Scientist: A phenylalanine sits at the end of a helix in our target, UPF0235 protein D3870_02840 from Pseudomonadota. The binder is a nanobody, numbered sequentially along its chain rather than by an antibody scheme.

The target sequence is MESPRLPNEAWCTPLPNGIRLAVQITPNAKKSEVIGVLGEALKIKLQAQPIEGRANEALVRYLAALFGVPKGAVTITQGLANRRKTVEITAHGVTMDGARQVLMPSGRE

The starting nanobody is QVQLQESGGGLVQPGGSLRLSCAASGSVSSILSMGWYRQPPGKQREWVATIARAGFKNYADSVKGRFAISRDNAKNTVYLQMNDLKPEDTAVYYCNAKGPGGESWGQGTQVTVSS

What kind of evidence do we have?

Colleague: Every structure and outcome is computed, and none is confirmed by experiment. Each mutant is compared with the reference, the best design so far. Changes are always in the binder.

Scientist: What does S33A+P100L do, in CDR1 and CDR3?

Colleague: The starting design has no reliable placement on the target, so neither Ser33 nor Pro100 has known partners. The mutant is less likely to bind, by the model. It also fails to settle, leaving no contacts to explain why.

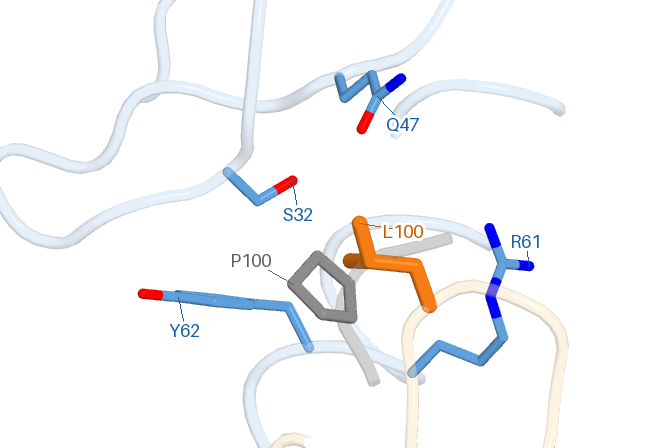
P100L near target Ser32, Gln47, Arg61 and Tyr62, with the old side chain gray, the new one orange and target residues blue. Each close-up shows one of several predicted models, with close polar atoms joined by dashes; the text counts only contacts that most of the models share.

Scientist: And L32A, trimming a CDR1 leucine?

Colleague: Binder Leu32 likewise has no established contacts. The change is predicted to be harmful. The pose stays uncertain, so a loss of useful hydrophobic surface is only a guess.

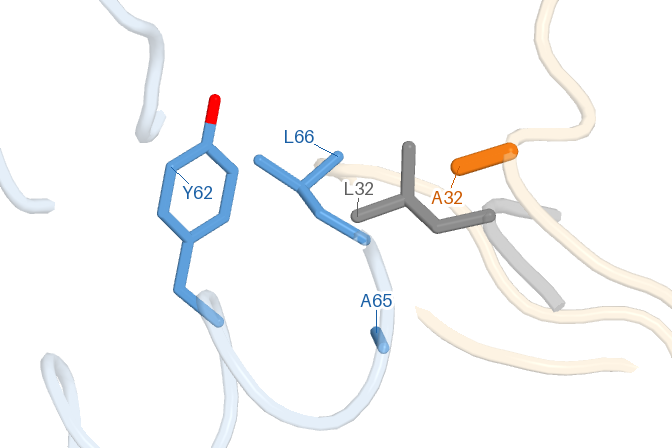
L32A near target Tyr62, Ala65 and Leu66.

Scientist: What about A54R+P100A, in CDR2 and CDR3?

Colleague: Neither old residue has a defined partner. The pair is predicted to strengthen binding greatly and becomes the reference. The nanobody now docks: Arg54 hydrogen-bonds through its backbone to target Gln101, lies against target Val102 and bonds to the backbone of target Met104. Ala100 rests on target Tyr62 and makes a backbone hydrogen bond to target Arg61. Arginine's reach and release from proline's rigid ring could both matter.

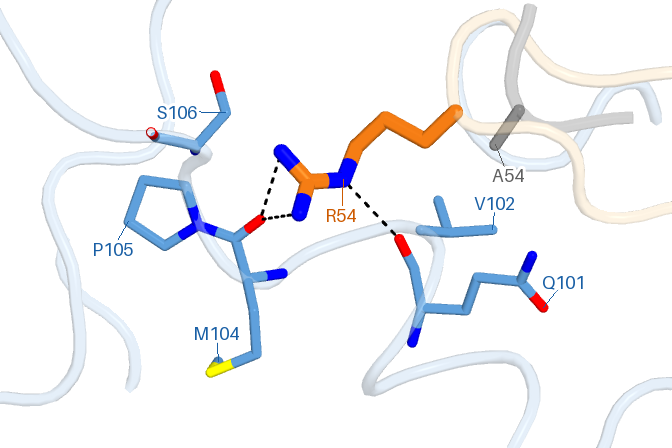
A54R with target Gln101, Val102 and Met104.

Scientist: How does F56L+N58A fare in CDR2?

Colleague: Phe56 lies against target Gly98 and Val102, while Asn58 bonds to the backbone of target His92 and touches target Gly93. The pair is predicted to be harmless but no better, so it is not kept. Leu56 meets target Phe67 and Val102, Ala58 only grazes target His92, and binder Trp47 gains target Pro70. New hydrophobic contact may offset the lost hydrogen bond.

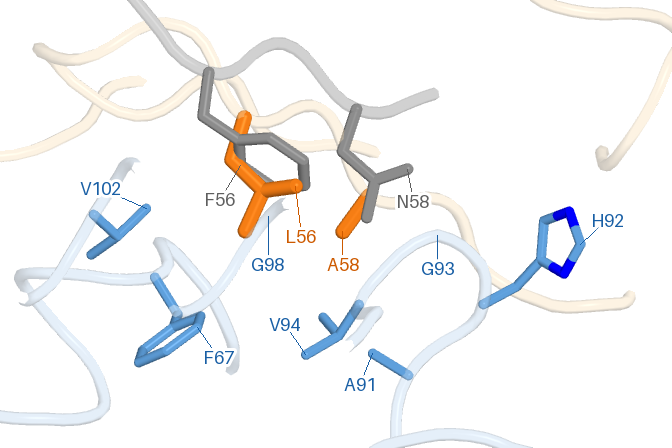
F56L+N58A with target Phe67, His92, Gly93, Gly98 and Val102.

Scientist: Suppose we take R54A+G101T?

Colleague: Arg54 holds target Gln101, Val102 and Met104, while Gly101 in CDR3 brushes target Arg61. This mutant is predicted to weaken binding. Thr101 reaches target Gln47, but Ala54 keeps just a faint touch on target Val102, and binder Asn58 loses its bond to target His92. A looser CDR2 is the likely cost, though the changes are not separated.

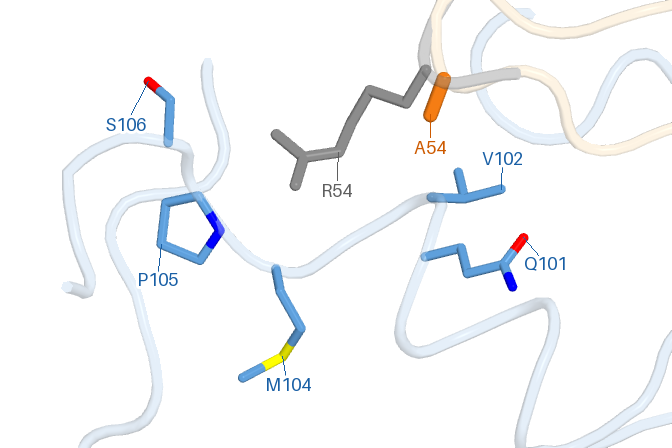
R54A with target Gln101, Val102 and Met104.

Scientist: What about two aromatics, R54Y+A100W?

Colleague: They replace the same arginine and the alanine beside target Arg61 and Tyr62. By the model, this mutant is far less likely to bind. It has no dependable pose. Tyrosine may not reproduce arginine's hydrogen bonds, or tryptophan may be too bulky.

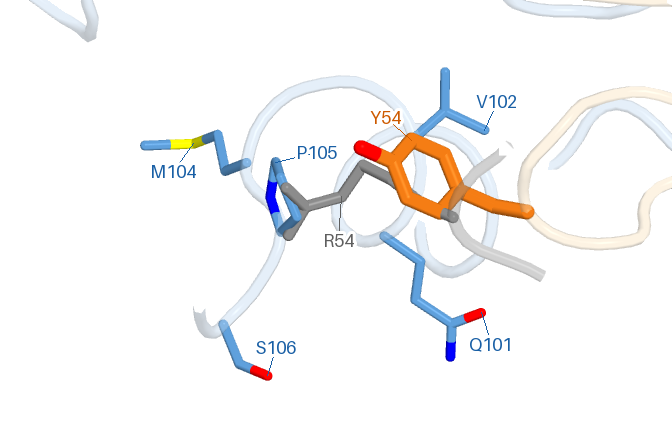
R54Y with target Gln101, Val102 and Met104.

Scientist: And G102S in CDR3?

Colleague: Gly102 only skims target Arg61. The change is predicted to be harmful. Ser102 finds no lasting partner, and hydrogen bonds vanish from binder Thr50, Arg54 and Asn58 to target Gly68, Gln101 and His92, respectively. In this reference, serine may shift how the whole nanobody sits.

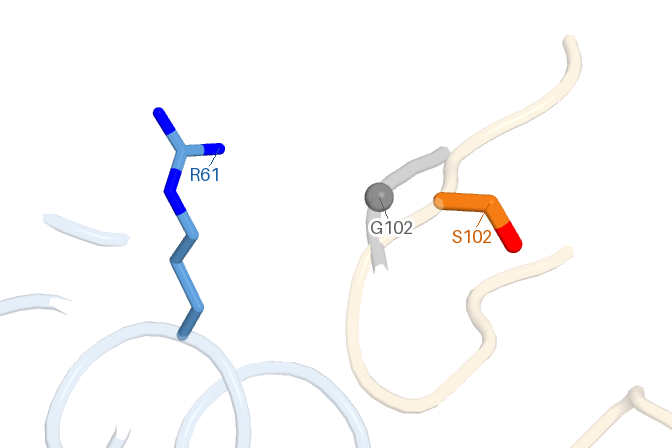
G102S with target Arg61.

Scientist: Does G99T, in the same loop, matter?

Colleague: Gly99 lightly touches target Arg61 and Ala65. Binding is predicted to stay about the same, and the reference stands. Thr99 merely grazes target Ala65, so it seems to fit without adding anything.

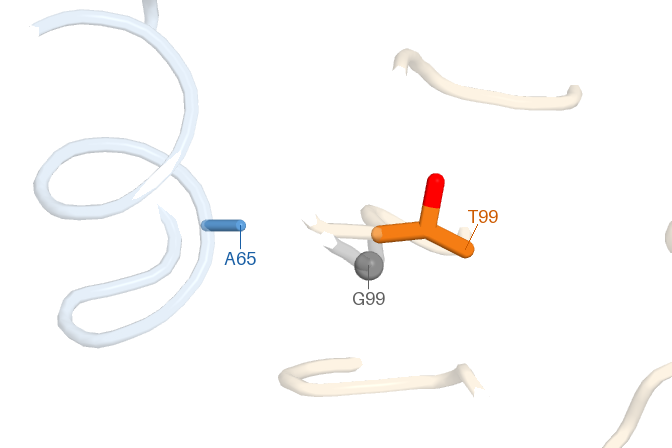
G99T with target Ala65.

Scientist: What happens with A100F?

Colleague: Ala100 has its backbone bond to target Arg61 and its contact with target Tyr62. The change is predicted to be harmless, with no gain to carry forward. Phe100 spreads over target Lys31, Ser32 and Tyr62 but loses the hydrogen bond, perhaps an even trade. So there is room here for a ring.

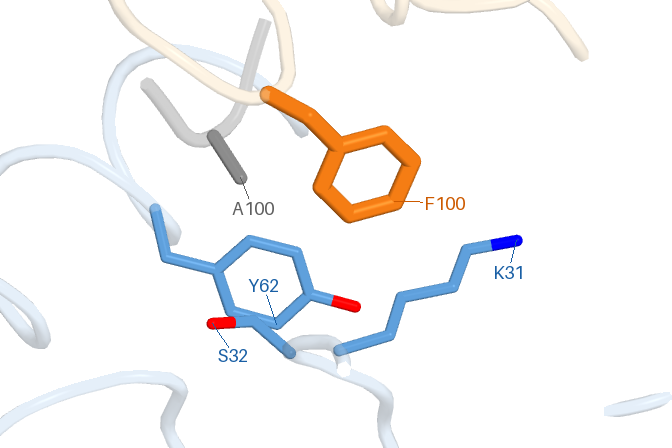
A100F with target Lys31, Ser32 and Tyr62.

Scientist: How about F56T?

Colleague: The Phe56 ring covers target Gly98 and Val102. Replacing it is predicted to weaken binding sharply, and the nanobody loses its defined position. Since leucine passes in the earlier pair, the patch probably wants a sizeable hydrophobic side chain, which small, polar threonine cannot supply.

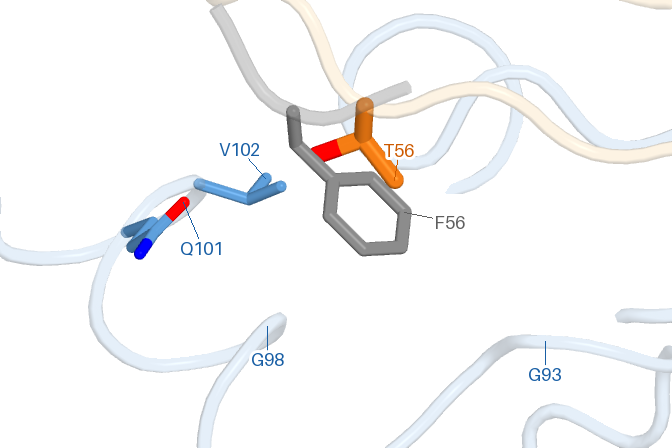
F56T with target Gly93, Gly98, Gln101 and Val102.

Scientist: What if we add charges with S33K+G102D?

Colleague: Ser33 hydrogen-bonds to the backbone of target Ala65, and Gly102 is just within reach of target Arg61. The mutant is much less likely to bind, by the model. No trustworthy pose remains. Lysine might crowd the target helix, or aspartate might disturb CDR3; either could be responsible.

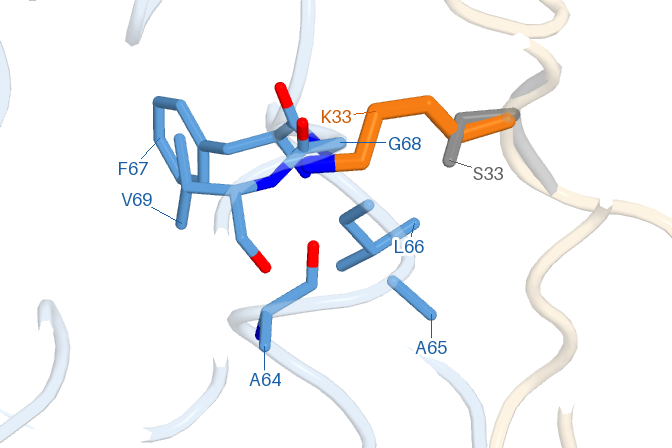
S33K, laid onto the earlier design's pose, with target Ala64, Ala65, Leu66 and Phe67.

Scientist: And A52T in CDR2?

Colleague: Ala52 makes only glancing contact with target Leu66 and Val102. This change is predicted to be helpful and joins the reference. Thr52 sits against target Phe67, so its slightly larger, branched side chain probably fills space that alanine leaves open.

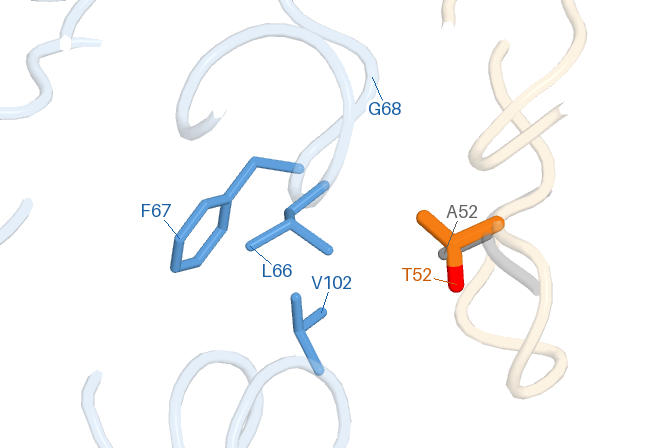
A52T with target Leu66, Phe67, Gly68 and Val102.

Scientist: What does K98L+G101V do to CDR3?

Colleague: Lys98 lies on target Ala65, and Gly101 brushes target Arg61. The mutant is more likely to bind, by the model, and becomes the reference. Leu98 covers target Ala64 and Ala65, while Val101 meets target Gln47. Binder Trp47 gains target Pro70, and Arg54 bonds to the backbone of target Gln101. Binder Ser33 swaps its bond to target Ala65 for close packing, while Leu32 loses target Leu66 and Thr50 its bond to target Gly68. Leucine plausibly suits the alanine surface better than a positive charge near target Arg61 and Lys71, but valine may contribute too.

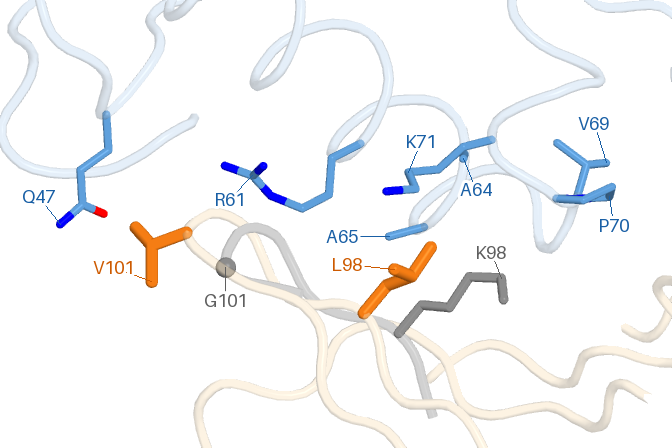
K98L+G101V with target Gln47, Arg61, Ala64, Ala65 and Lys71.

Scientist: What about going larger there, with L98F?

Colleague: Leu98 rests on target Ala64 and Ala65. The change is predicted to be very harmful, and the complex has no convincing arrangement. Lysine and leucine both dock here, so a broad, rigid ring probably fits poorly against the helix.

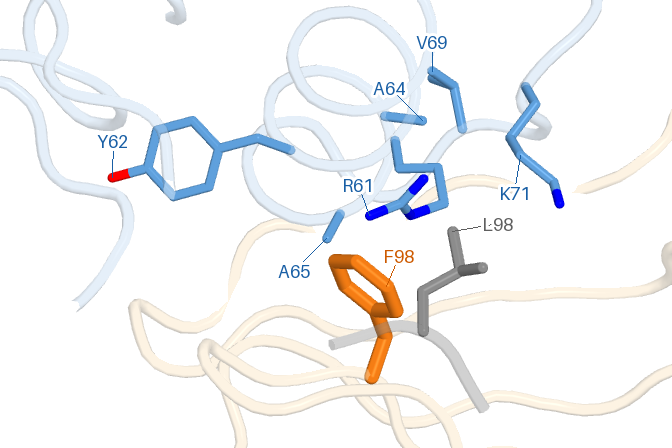
L98F with target Arg61, Ala64, Ala65 and Lys71.

Scientist: How does N58D+G102F turn out?

Colleague: In this reference, Asn58 bonds to the backbone of target Phe67 and Gly68, and Gly102 still skims target Arg61. The pair is predicted to weaken binding severely, leaving no reliable pose. Aspartate cannot donate hydrogen bonds as asparagine does, and its charge could repel backbone carbonyls. The bulk of Phe102 is an equally possible cause.

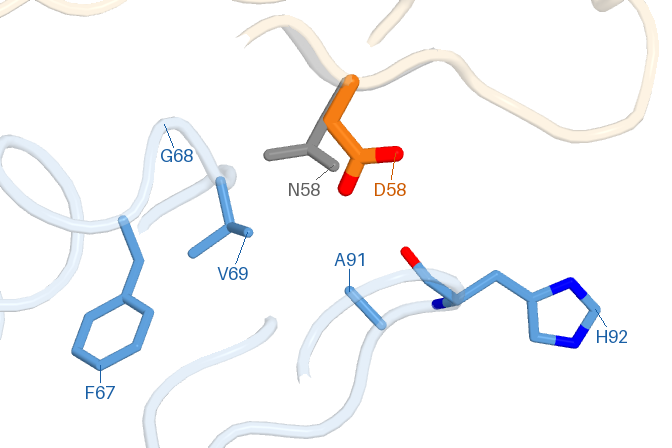
N58D, laid onto the earlier design's pose, with target Phe67, Gly68 and His92.

Scientist: And G102S on the present reference?

Colleague: Gly102 again has only its faint contact with target Arg61. This time the change is predicted to strengthen binding, and it is kept. Ser102 hardly touches that arginine either, but binder Leu98 now also reaches target Arg61 and Lys71, while Gly99 loses a backbone bond to target Arg61. The effect looks indirect, through loop shape. With Thr52, Leu98 and Val101 in place, the same change has the opposite predicted result.

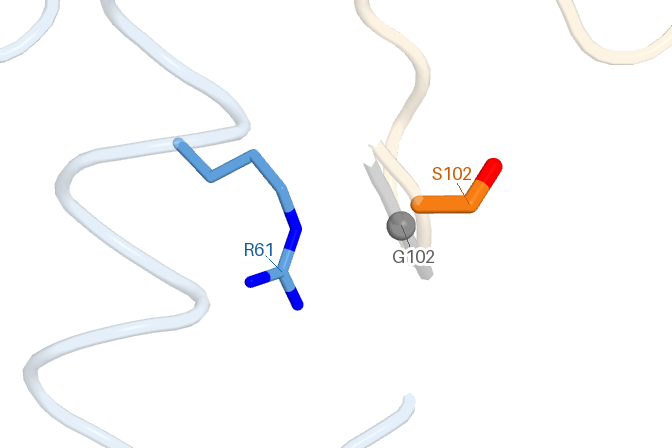
G102S with target Arg61.

Scientist: What does R54S do?

Colleague: Arg54 is hydrogen-bonded to the backbone of target Gln101. With serine, the mutant is less likely to bind, by the model. Ser54 has no persistent contact, and binder Phe56 comes away from target Gln101 and Val102. This single change suggests that the long arginine also helps hold the neighboring ring in place.

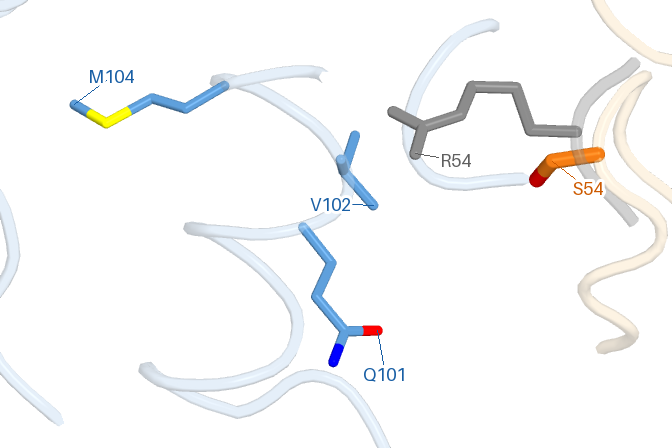
R54S with target Gln101, Val102 and Met104.

Scientist: And F56L+V101Y?

Colleague: Phe56 lies against target Gln101 and Val102, and binder Val101 against target Gln47. The pair is predicted to be harmful. Tyr101 touches and hydrogen-bonds to target Gln47, and both it and binder Gly99 make backbone bonds to target Arg61. However, Leu56 moves to target Phe67, and binder Ala100 loses target Tyr62. The lost packing may outweigh the added bonds, though neither change can be blamed alone.

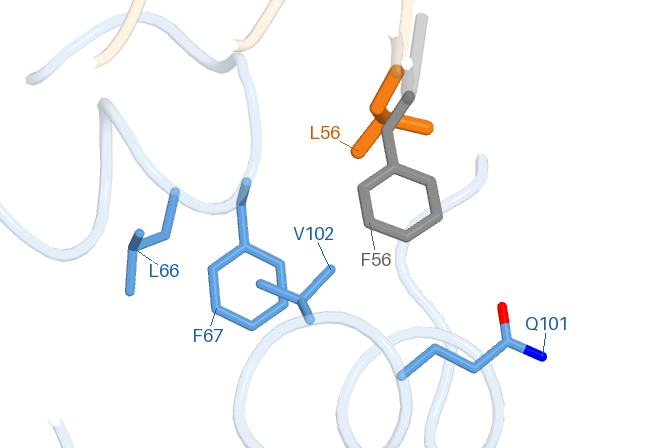
F56L+V101Y, showing position 56 with target Leu66, Phe67, Gln101 and Val102.

Scientist: Which design comes out best overall?

Colleague: The one carrying A52T+A54R+K98L+P100A+G101V+G102S. It is far more likely to bind than the start, by the model, and its predicted interface is confident.

Its sequence is QVQLQESGGGLVQPGGSLRLSCAASGSVSSILSMGWYRQPPGKQREWVATITRRGFKNYADSVKGRFAISRDNAKNTVYLQMNDLKPEDTAVYYCNALGAVSESWGQGTQVTVSS

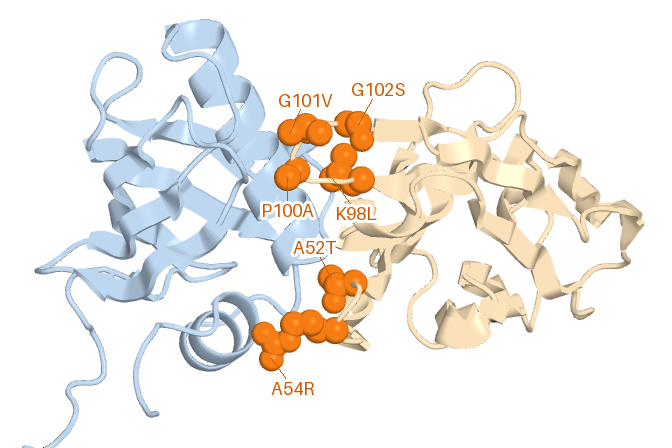
The whole final complex, with the target pale blue, the binder pale orange and side chains that differ from the start as orange spheres.

Scientist: So what does this target want from a binder?

Colleague: The predictions favor hydrophobic cover for the helix running from target Arg61 to Phe67. Binder Leu98 lies across target Arg61, Ala64 and Ala65 and reaches Lys71, while binder Leu32, Ser33 and Ala100 cover target Tyr62 and Ala65. Binder Val101 meets target Gln47, framework Tyr37 and Trp47 rest on target Pro70, and binder Glu103 forms a salt bridge with target Lys71.

In CDR2, they favor a long hydrogen-bond donor at 54 and a large hydrophobic residue at 56, facing target Gln101 and Val102. Asn58 bonds to the backbone of target Phe67 and Gly68, though alanine passes in one pair. Threonine is preferred to alanine at 52, even though its contact with target Phe67 does not persist, and serine suits 102 only in the later background.

The predictions argue against serine at binder position 54, threonine at 56 and phenylalanine at 98. Lysine at 33, aspartate at 58 and aspartate or phenylalanine at 102 are also suspect, but those appear only in pairs.